The target is a DUF6883 domain-containing protein from Skermanella.

Target sequence: MNTVPNSHLAVVEESKIKEYLLSENHLTERNKSAYFRSFGFQADSSSIFSDALLLHLSTSNCISAASSEFGTKYIVKGPLLTPDGRNPQIKVVWFVARSTIIPRLVTAYPARGGQR

Starting binder sequence: GLEEEELEEIVELFKSLIDDKEFLEELAEDEDGEEYIELYRDFARSFANINSEEFRELLRSGEMSLREIRRKFRRFRRFVRRSVREIIRDMKQ

In silico complex, binder last:
């Protein structure tokens, strides 16, 4: 199984969760944010979502690693542990900038179009 | 001072990355363009936050001139655009 290097140091910014992935204020987030919220995630308990993403990173297969002069982008695919237990397959994008070893969350989305 | 003005130019370059009107108009042509625009802005903001200090330090240290920084920024913008297109392509599969 391919893993993202230094996954134990990975960072999920709270604002990424509250203002993007679980945000209720975006027109298109009716699709993406509603998708994640449909499994029981809530913006006001963002740590549950961030913990699930970090577990996903540590337990799932890295299906892509693309290096550049700016850093390396990783795509990780596997089941996301959800509050309602449905645990859908998702892809999560992580980036490690050239100047650091710390993976930082970029985005997440359903694998193969997802449910709902 | 002069160095402060040059560092401020780097800040403006990264702001222009986030508000890349030409690329955002390209994304808007898709029926799911609103989603892709949100992805782009979030991606660009994240990468600007990660990389802008490195660019400023390259100038501050004298390792690169402002002209070289502008060249590097153009490659960075291309990388950001390409990365977003790749993610969008993957979302559509």
């Amino acid at each position: 199984m391919n893993t993202v290097p230094n996954s134990h140091l990975a960072v999920v910014e709270e604002s990424k969760i509250k203002e993007y992935l679980l945000s209720e204020n975006h027109l298109t987030e009716r699709n993406k944010s509603a998708y994640f919220r449909s499994f029981g995630f809530q913006a006001d308990s963002s740590s549950i979502f961030s913990d699930a993403l970090l577990l996903h990173l540590s337990t799932s297969n890295c299906i892509s690693a693309a290096s550049s002069e700016f850093g390396t982008k990783y795509i990780v695919k596997g089941p996301l542990l959800t509050p309602d237990g449905r645990n859908p397959q998702i892809k999560v994008v992580w980036f490690v900038a050239r100047s650091t070893i710390i993976p930082r969350l970029v985005t997440a989305y359903p694998a193969r179009g997802g449910q709902r | 001072g002069l160095e402060e003005e040059e560092l401020e130019e780097i800040v403006e370059l990264f702001k222009s990355l986030i508000d890349d009107k030409e690329f955002l108009e390209e994304l808007a042509e898709d029926e799911d363009g609103e989603e892709y625009i949100e992805l782009y802005r979030d991606f660009a903001r994240s990468f600007a936050n990660i990389n802008s200090e490195e660019f400023r330090e390259l100038l501050r240290s004298g390792e690169m001139s402002l002209r070289e920084i502008r060249r590097k920024f153009r490659r960075f913008r291309r990388f950001v655009r390409r990365s977003v297109r790749e993610i969008i392509r993957d979302m559509k599969q």

Every structure and binding effect described here is predicted by computation, not measured.

## Mutant 1: E38A

E38A leaves the score about level. The binder's glutamate in helix 3 hydrogen-bonds to target H26, while alanine only grazes target Y20. That bond appears dispensable, and the starting design remains the running best.

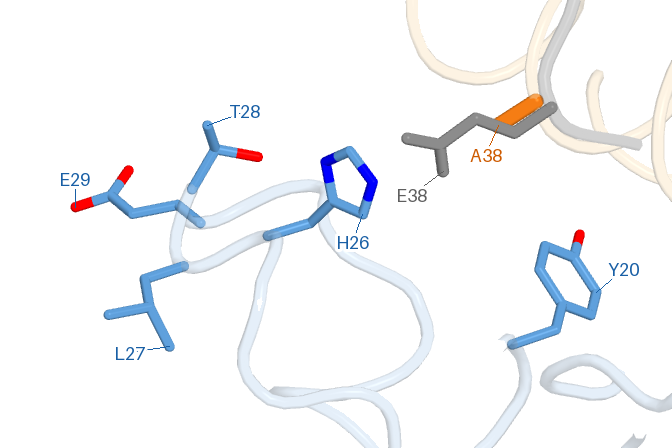
E38A near target Y20 and H26, with the old side chain gray, the new one orange and target residues blue. Here and below, any dashes link polar atoms that lie close in one sampled model; the description keeps to bonds found in a majority of the models.

## Mutant 2: N51H/F76N

N51H/F76N is inferior by the score and is dropped. Histidine in helix 3 improves on asparagine's faint contact, reaching target A97 and hydrogen-bonding to the backbone of target F70. In helix 4, N76 still meets that ring, but a small polar group probably covers it less well than phenylalanine. Either edit could be responsible.

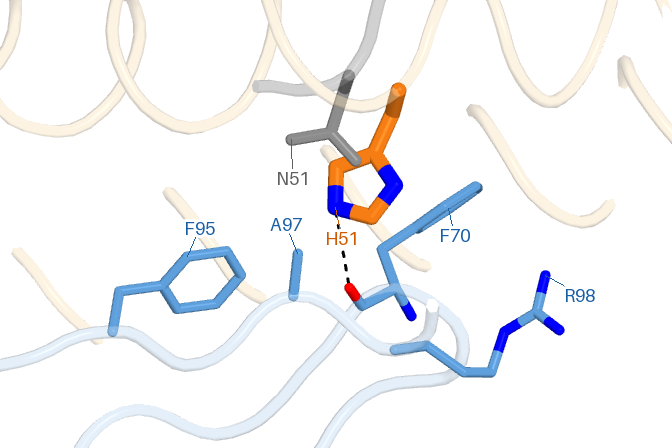
N51H beside target F70, F95 and A97.

## Mutant 3: N51M

On its own, N51M is computed to be favorable and becomes the running best. Methionine rests against target F70, which asparagine hardly reached, and binder I50 gains contact with target F95. A flexible, nonpolar side chain seems to suit this aromatic patch.

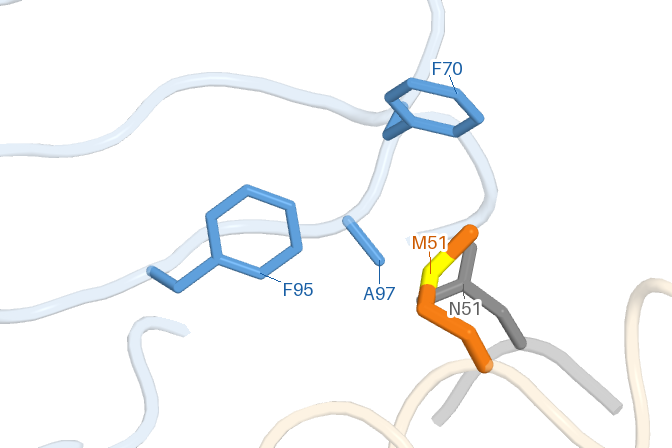
N51M with target F70, F95 and A97.

## Mutant 4: F76K/E86D

F76K/E86D is far inferior by the score, so we discard it. Lysine puts a charged side chain against target F70, and the shorter aspartate loses the salt bridge to target K73. Both are plausible costs, and we cannot separate them.

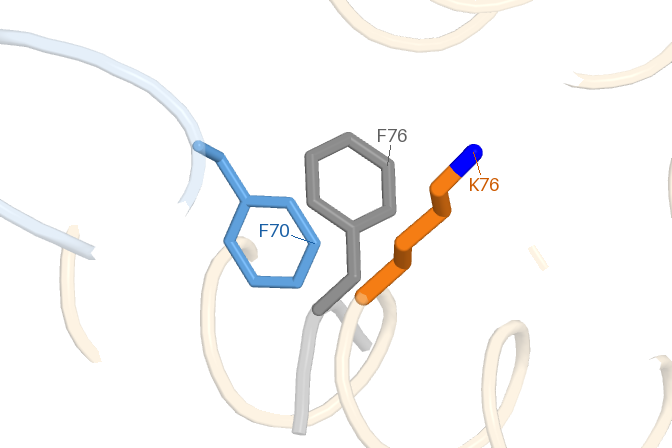
F76K against target F70.

## Mutant 5: F47Y

With F47Y, the score hardly moves. Tyrosine in helix 3 keeps phenylalanine's contacts with target F95 and V106, so the hydroxyl seems tolerated. Binder D42 gains polar contacts, including a salt bridge to target K32, without a net benefit. We keep phenylalanine.

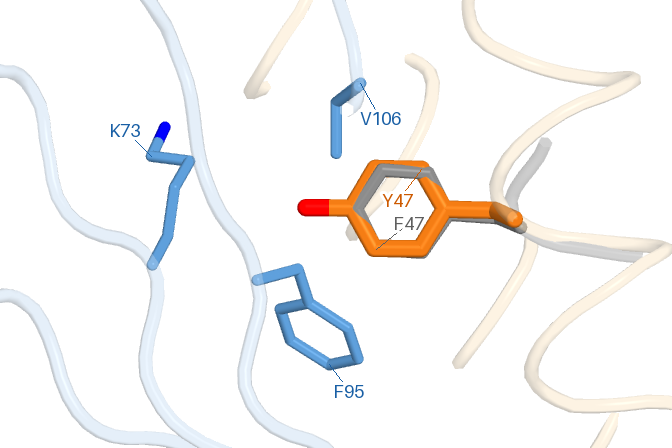
F47Y near target K73, F95 and V106.

## Mutant 6: E34K/K72A

E34K/K72A is computed to be unfavorable and is set aside. Lysine at binder position 34 loses glutamate's contact with target L27. Alanine at 72, in helix 4, gives up a salt bridge to target E69 and most of the contact with target F70. That looks the likelier cost, though it is not isolated.

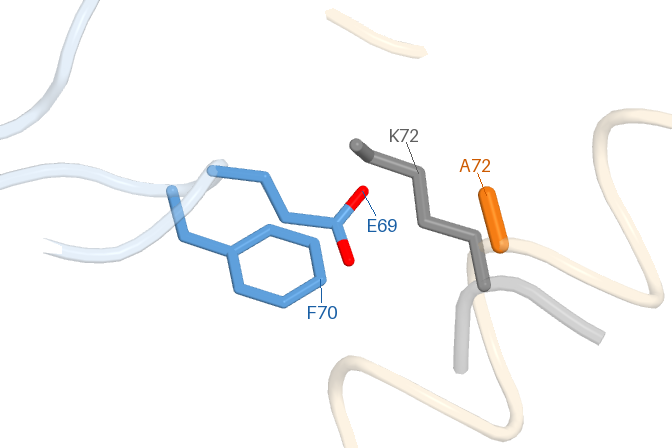
K72A beside target E69 and F70.

## Mutant 7: E54I/K72I

The pair E54I/K72I is also inferior by the score and is not kept. Isoleucine at 54, in helix 3, cannot make glutamate's hydrogen bond to target S99. Isoleucine at 72 still meets target F70 but cannot pair with target E69. Both mutants lacking that salt bridge decline, which suggests it matters, although each carries another edit.

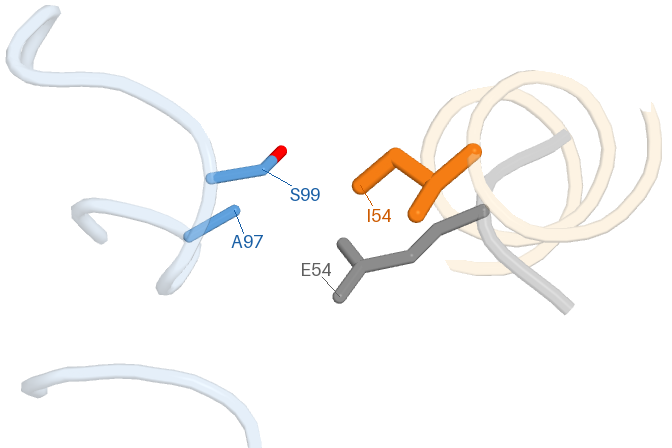
E54I near target A97 and S99.

## Mutant 8: E34V/Q93I

E34V/Q93I is computed to be roughly neutral. Valine keeps the contact with target L27 and adds target T28. The binder's last residue merely trades a glancing touch on target R112 for one on target Q115. These seem to be peripheral positions, and the running best stands.

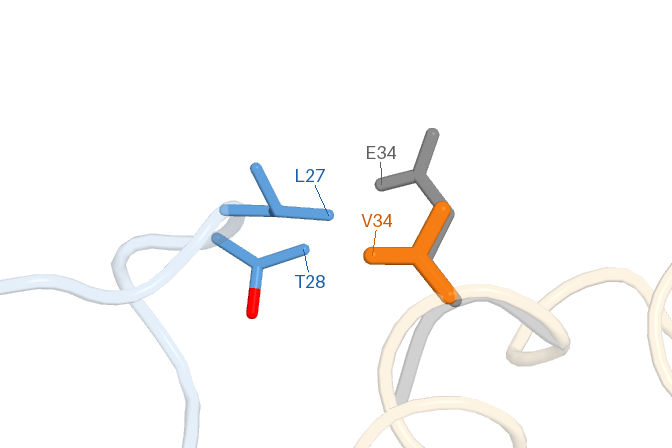
E34V with target L27 and T28.

## Mutant 9: E34M/I87F

The score is essentially unchanged by E34M/I87F, and neither edit is retained. Methionine lets go of target L27, while phenylalanine in helix 4 lies against target Y109, as isoleucine did. Losing the L27 contact seems tolerable, which strengthens our suspicion of K72A in mutant 6.

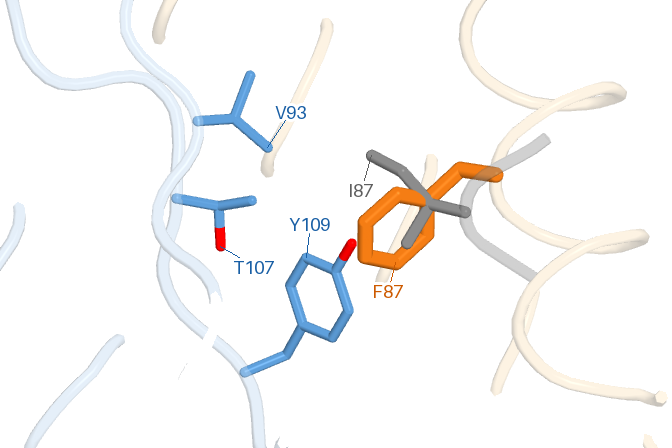
I87F near target V93, T107 and Y109.

## Mutant 10: D42V/F79M

D42V/F79M comes out about even by the score. Valine in helix 3 keeps target Y20 but loses the salt bridge to target K16. Methionine in helix 4 keeps target F70 but leaves target S68 and F95. Binder S46 gains a hydrogen bond to the backbone of target V106, yet the contacts do not really explain why the losses cost so little. Neither edit goes forward.

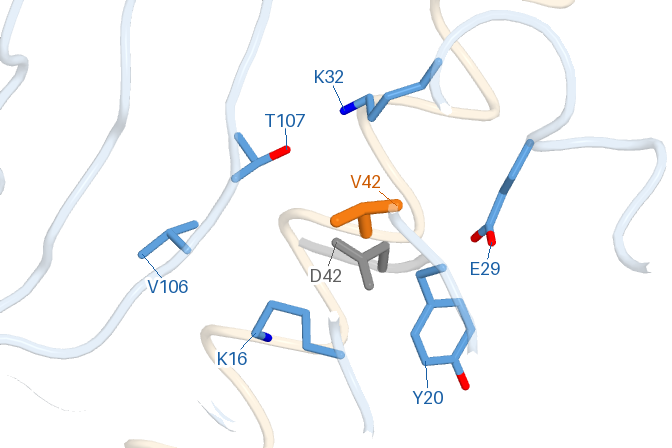
D42V among target K16, Y20, K32 and T107.

## Mutant 11: E38A/R45S

E38A/R45S is superior by the score and becomes the running best. Alanine exchanges glutamate's hydrogen bonds to target H26 and L27 for contact with target E29. Serine touches target Y20, where arginine had no stable partner, and binder D42 gains bonds to target K16, K32 and T107.

Smaller side chains may let helix 3 settle more closely. E38A alone was neutral, which points toward R45S or the combination, but that comparison predates N51M.

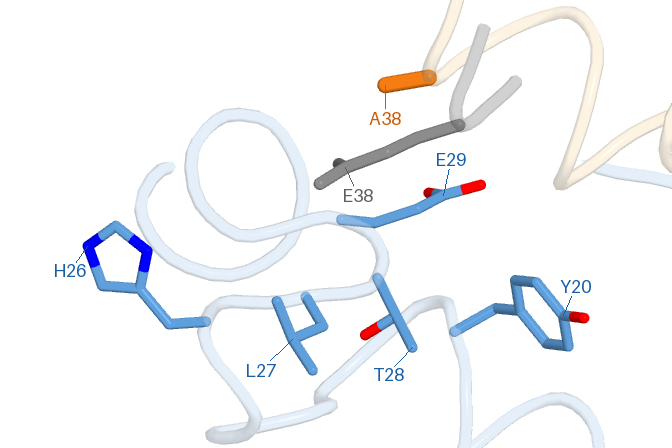
E38A near target Y20, H26, L27 and E29.

## Mutant 12: G1S/F43M

G1S/F43M is computed to be favorable, and both edits join the running best. Binder residue 1 has no lasting target contact in either form. Methionine in helix 3 keeps phenylalanine's contact with target V106 and adds target T107. Meanwhile, binder F47 and F79 reach target K73, and binder M51 reaches target F95. Methionine's flexibility may allow a closer fit along these target strands, though F43M is never tried alone.

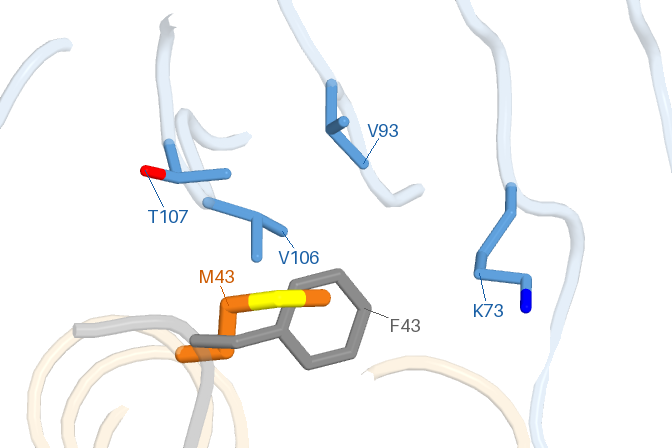
F43M with target K73, V93, V106 and T107.

## Mutant 13: S46R

S46R is computed to be unfavorable, so serine stays. This helix 3 serine hydrogen-bonds to target K16 and the backbone of target V106. Arginine trades those bonds for a salt bridge to target E13, and binder S45 loses target Y20. The site probably lacks room for a long side chain, whose positive charge may also sit poorly beside target K16.

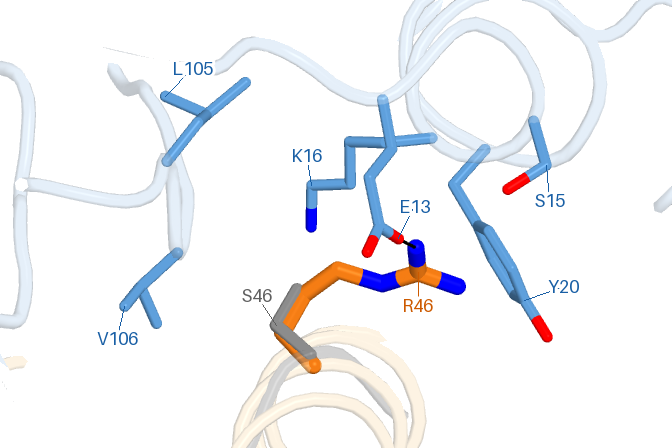
S46R near target E13, K16 and V106.

## Mutant 14: L39K/F76L

L39K/F76L makes little difference to the score and is not adopted. Where leucine in helix 3 only brushed the target, lysine hydrogen-bonds to target T107 and the backbone of target A108. Binder D42, however, loses its salt bridge to target K32, perhaps offsetting the gain. Leucine at 76 still covers target F70, suggesting that a ring is not essential there.

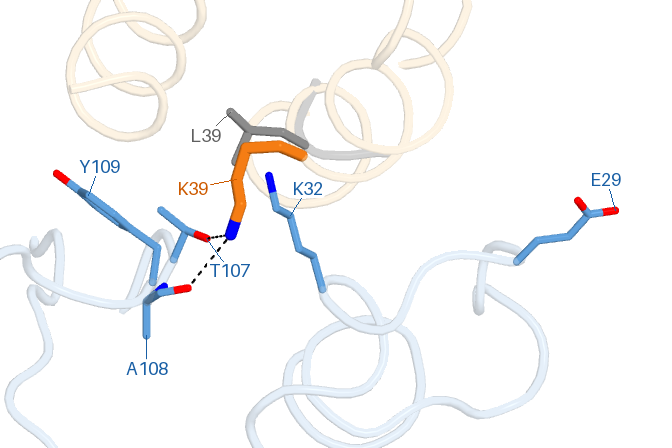
L39K near target K32, T107 and A108.

## Mutant 15: R75V/F79V

For R75V/F79V, the computed effect is negligible, and the running best holds. Both valines in helix 4 still meet target F70, but position 75 loses its salt bridge to target E69, and position 79 loses target K73 and F95. New hydrogen bonds, from binder S45 to target K16 and from binder S46 to the backbone of target L105, may compensate.

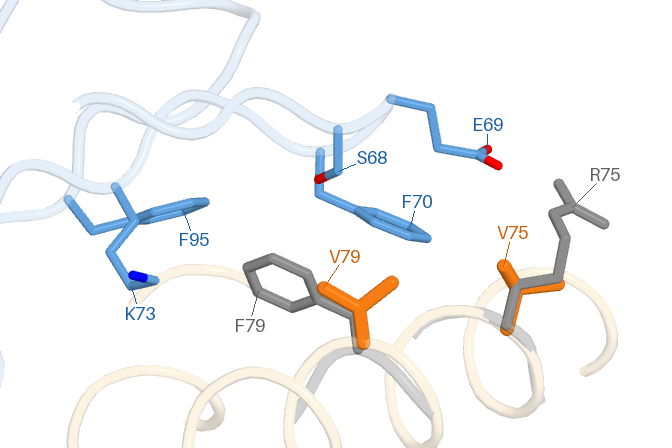
R75V/F79V with target S68, E69, F70, K73 and F95.

## Mutant 16: L39I/F47I

L39I/F47I is inferior by the score, and we leave it behind. Binder position 39 stays in only faint contact. Isoleucine at 47 keeps target F95 but no longer reaches target K73 or V106. Since tyrosine was tolerated, a broad ring may be needed to span this surface, though L39I could contribute to the decline.

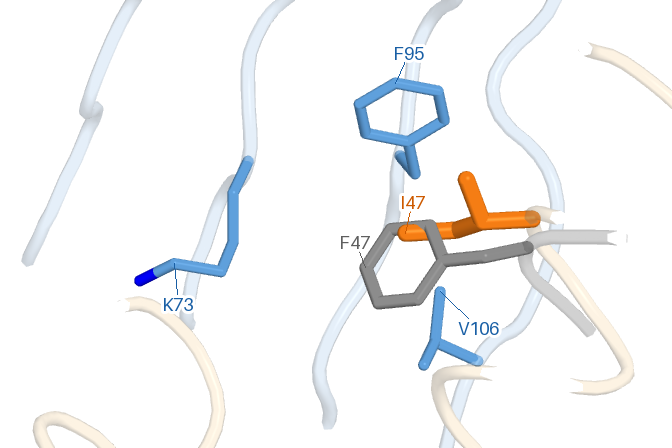
F47I with target K73, F95 and V106.

## Mutant 17: F76Y

F76Y is neither superior nor inferior by the score, so phenylalanine remains. Tyrosine meets target F70 in the same way. Mutants with tyrosine or leucine here hold level, while those with asparagine or lysine decline, consistent with a preference for a substantial nonpolar surface.

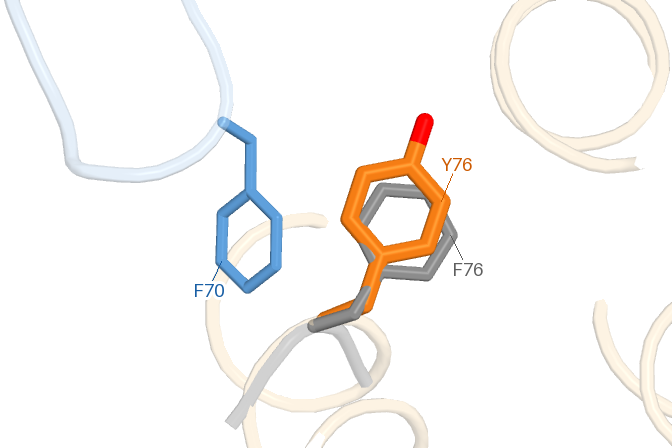
F76Y against target F70.

## What the predictions favor

The best design overall is mutant 12, which carries G1S/E38A/F43M/R45S/N51M and is far superior to the start by the score.

Final binder sequence: SLEEEELEEIVELFKSLIDDKEFLEELAEDEDGEEYIALYRDMASSFANIMSEEFRELLRSGEMSLREIRRKFRRFRRFVRRSVREIIRDMKQ

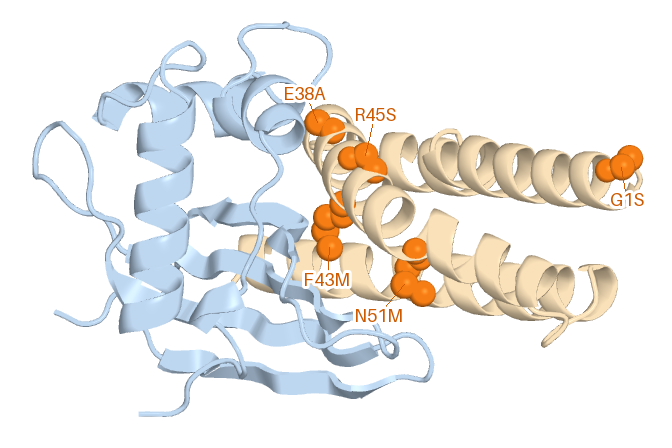
The whole final complex, with the target pale blue, the binder pale orange and side chains that differ from the start as orange spheres.

The predictions favor nonpolar cover, from binder helices 3 and 4, over target F70, F95 and V106. That means methionine at binder position 51 and probably 43, an aromatic ring at 47, and a sizable hydrophobic residue at 76. Position 79 appears more forgiving, and binder I87 and M91 extend the cover to target Y109.

Near target K16 and Y20, they favor small side chains: a hydrogen-bonding serine at binder position 46, and serine at 45 together with alanine at 38. On evidence from paired edits, it is worth keeping binder K72 for target E69, E86 for target K73 and E54 for target S99. The salt bridges from binder D42 and R75 seem more expendable.

The clearest thing to avoid is arginine at binder position 46, despite its new salt bridge. The predictions also caution, less directly, against asparagine or lysine at 76, isoleucine at 47, and removing the charge at 72.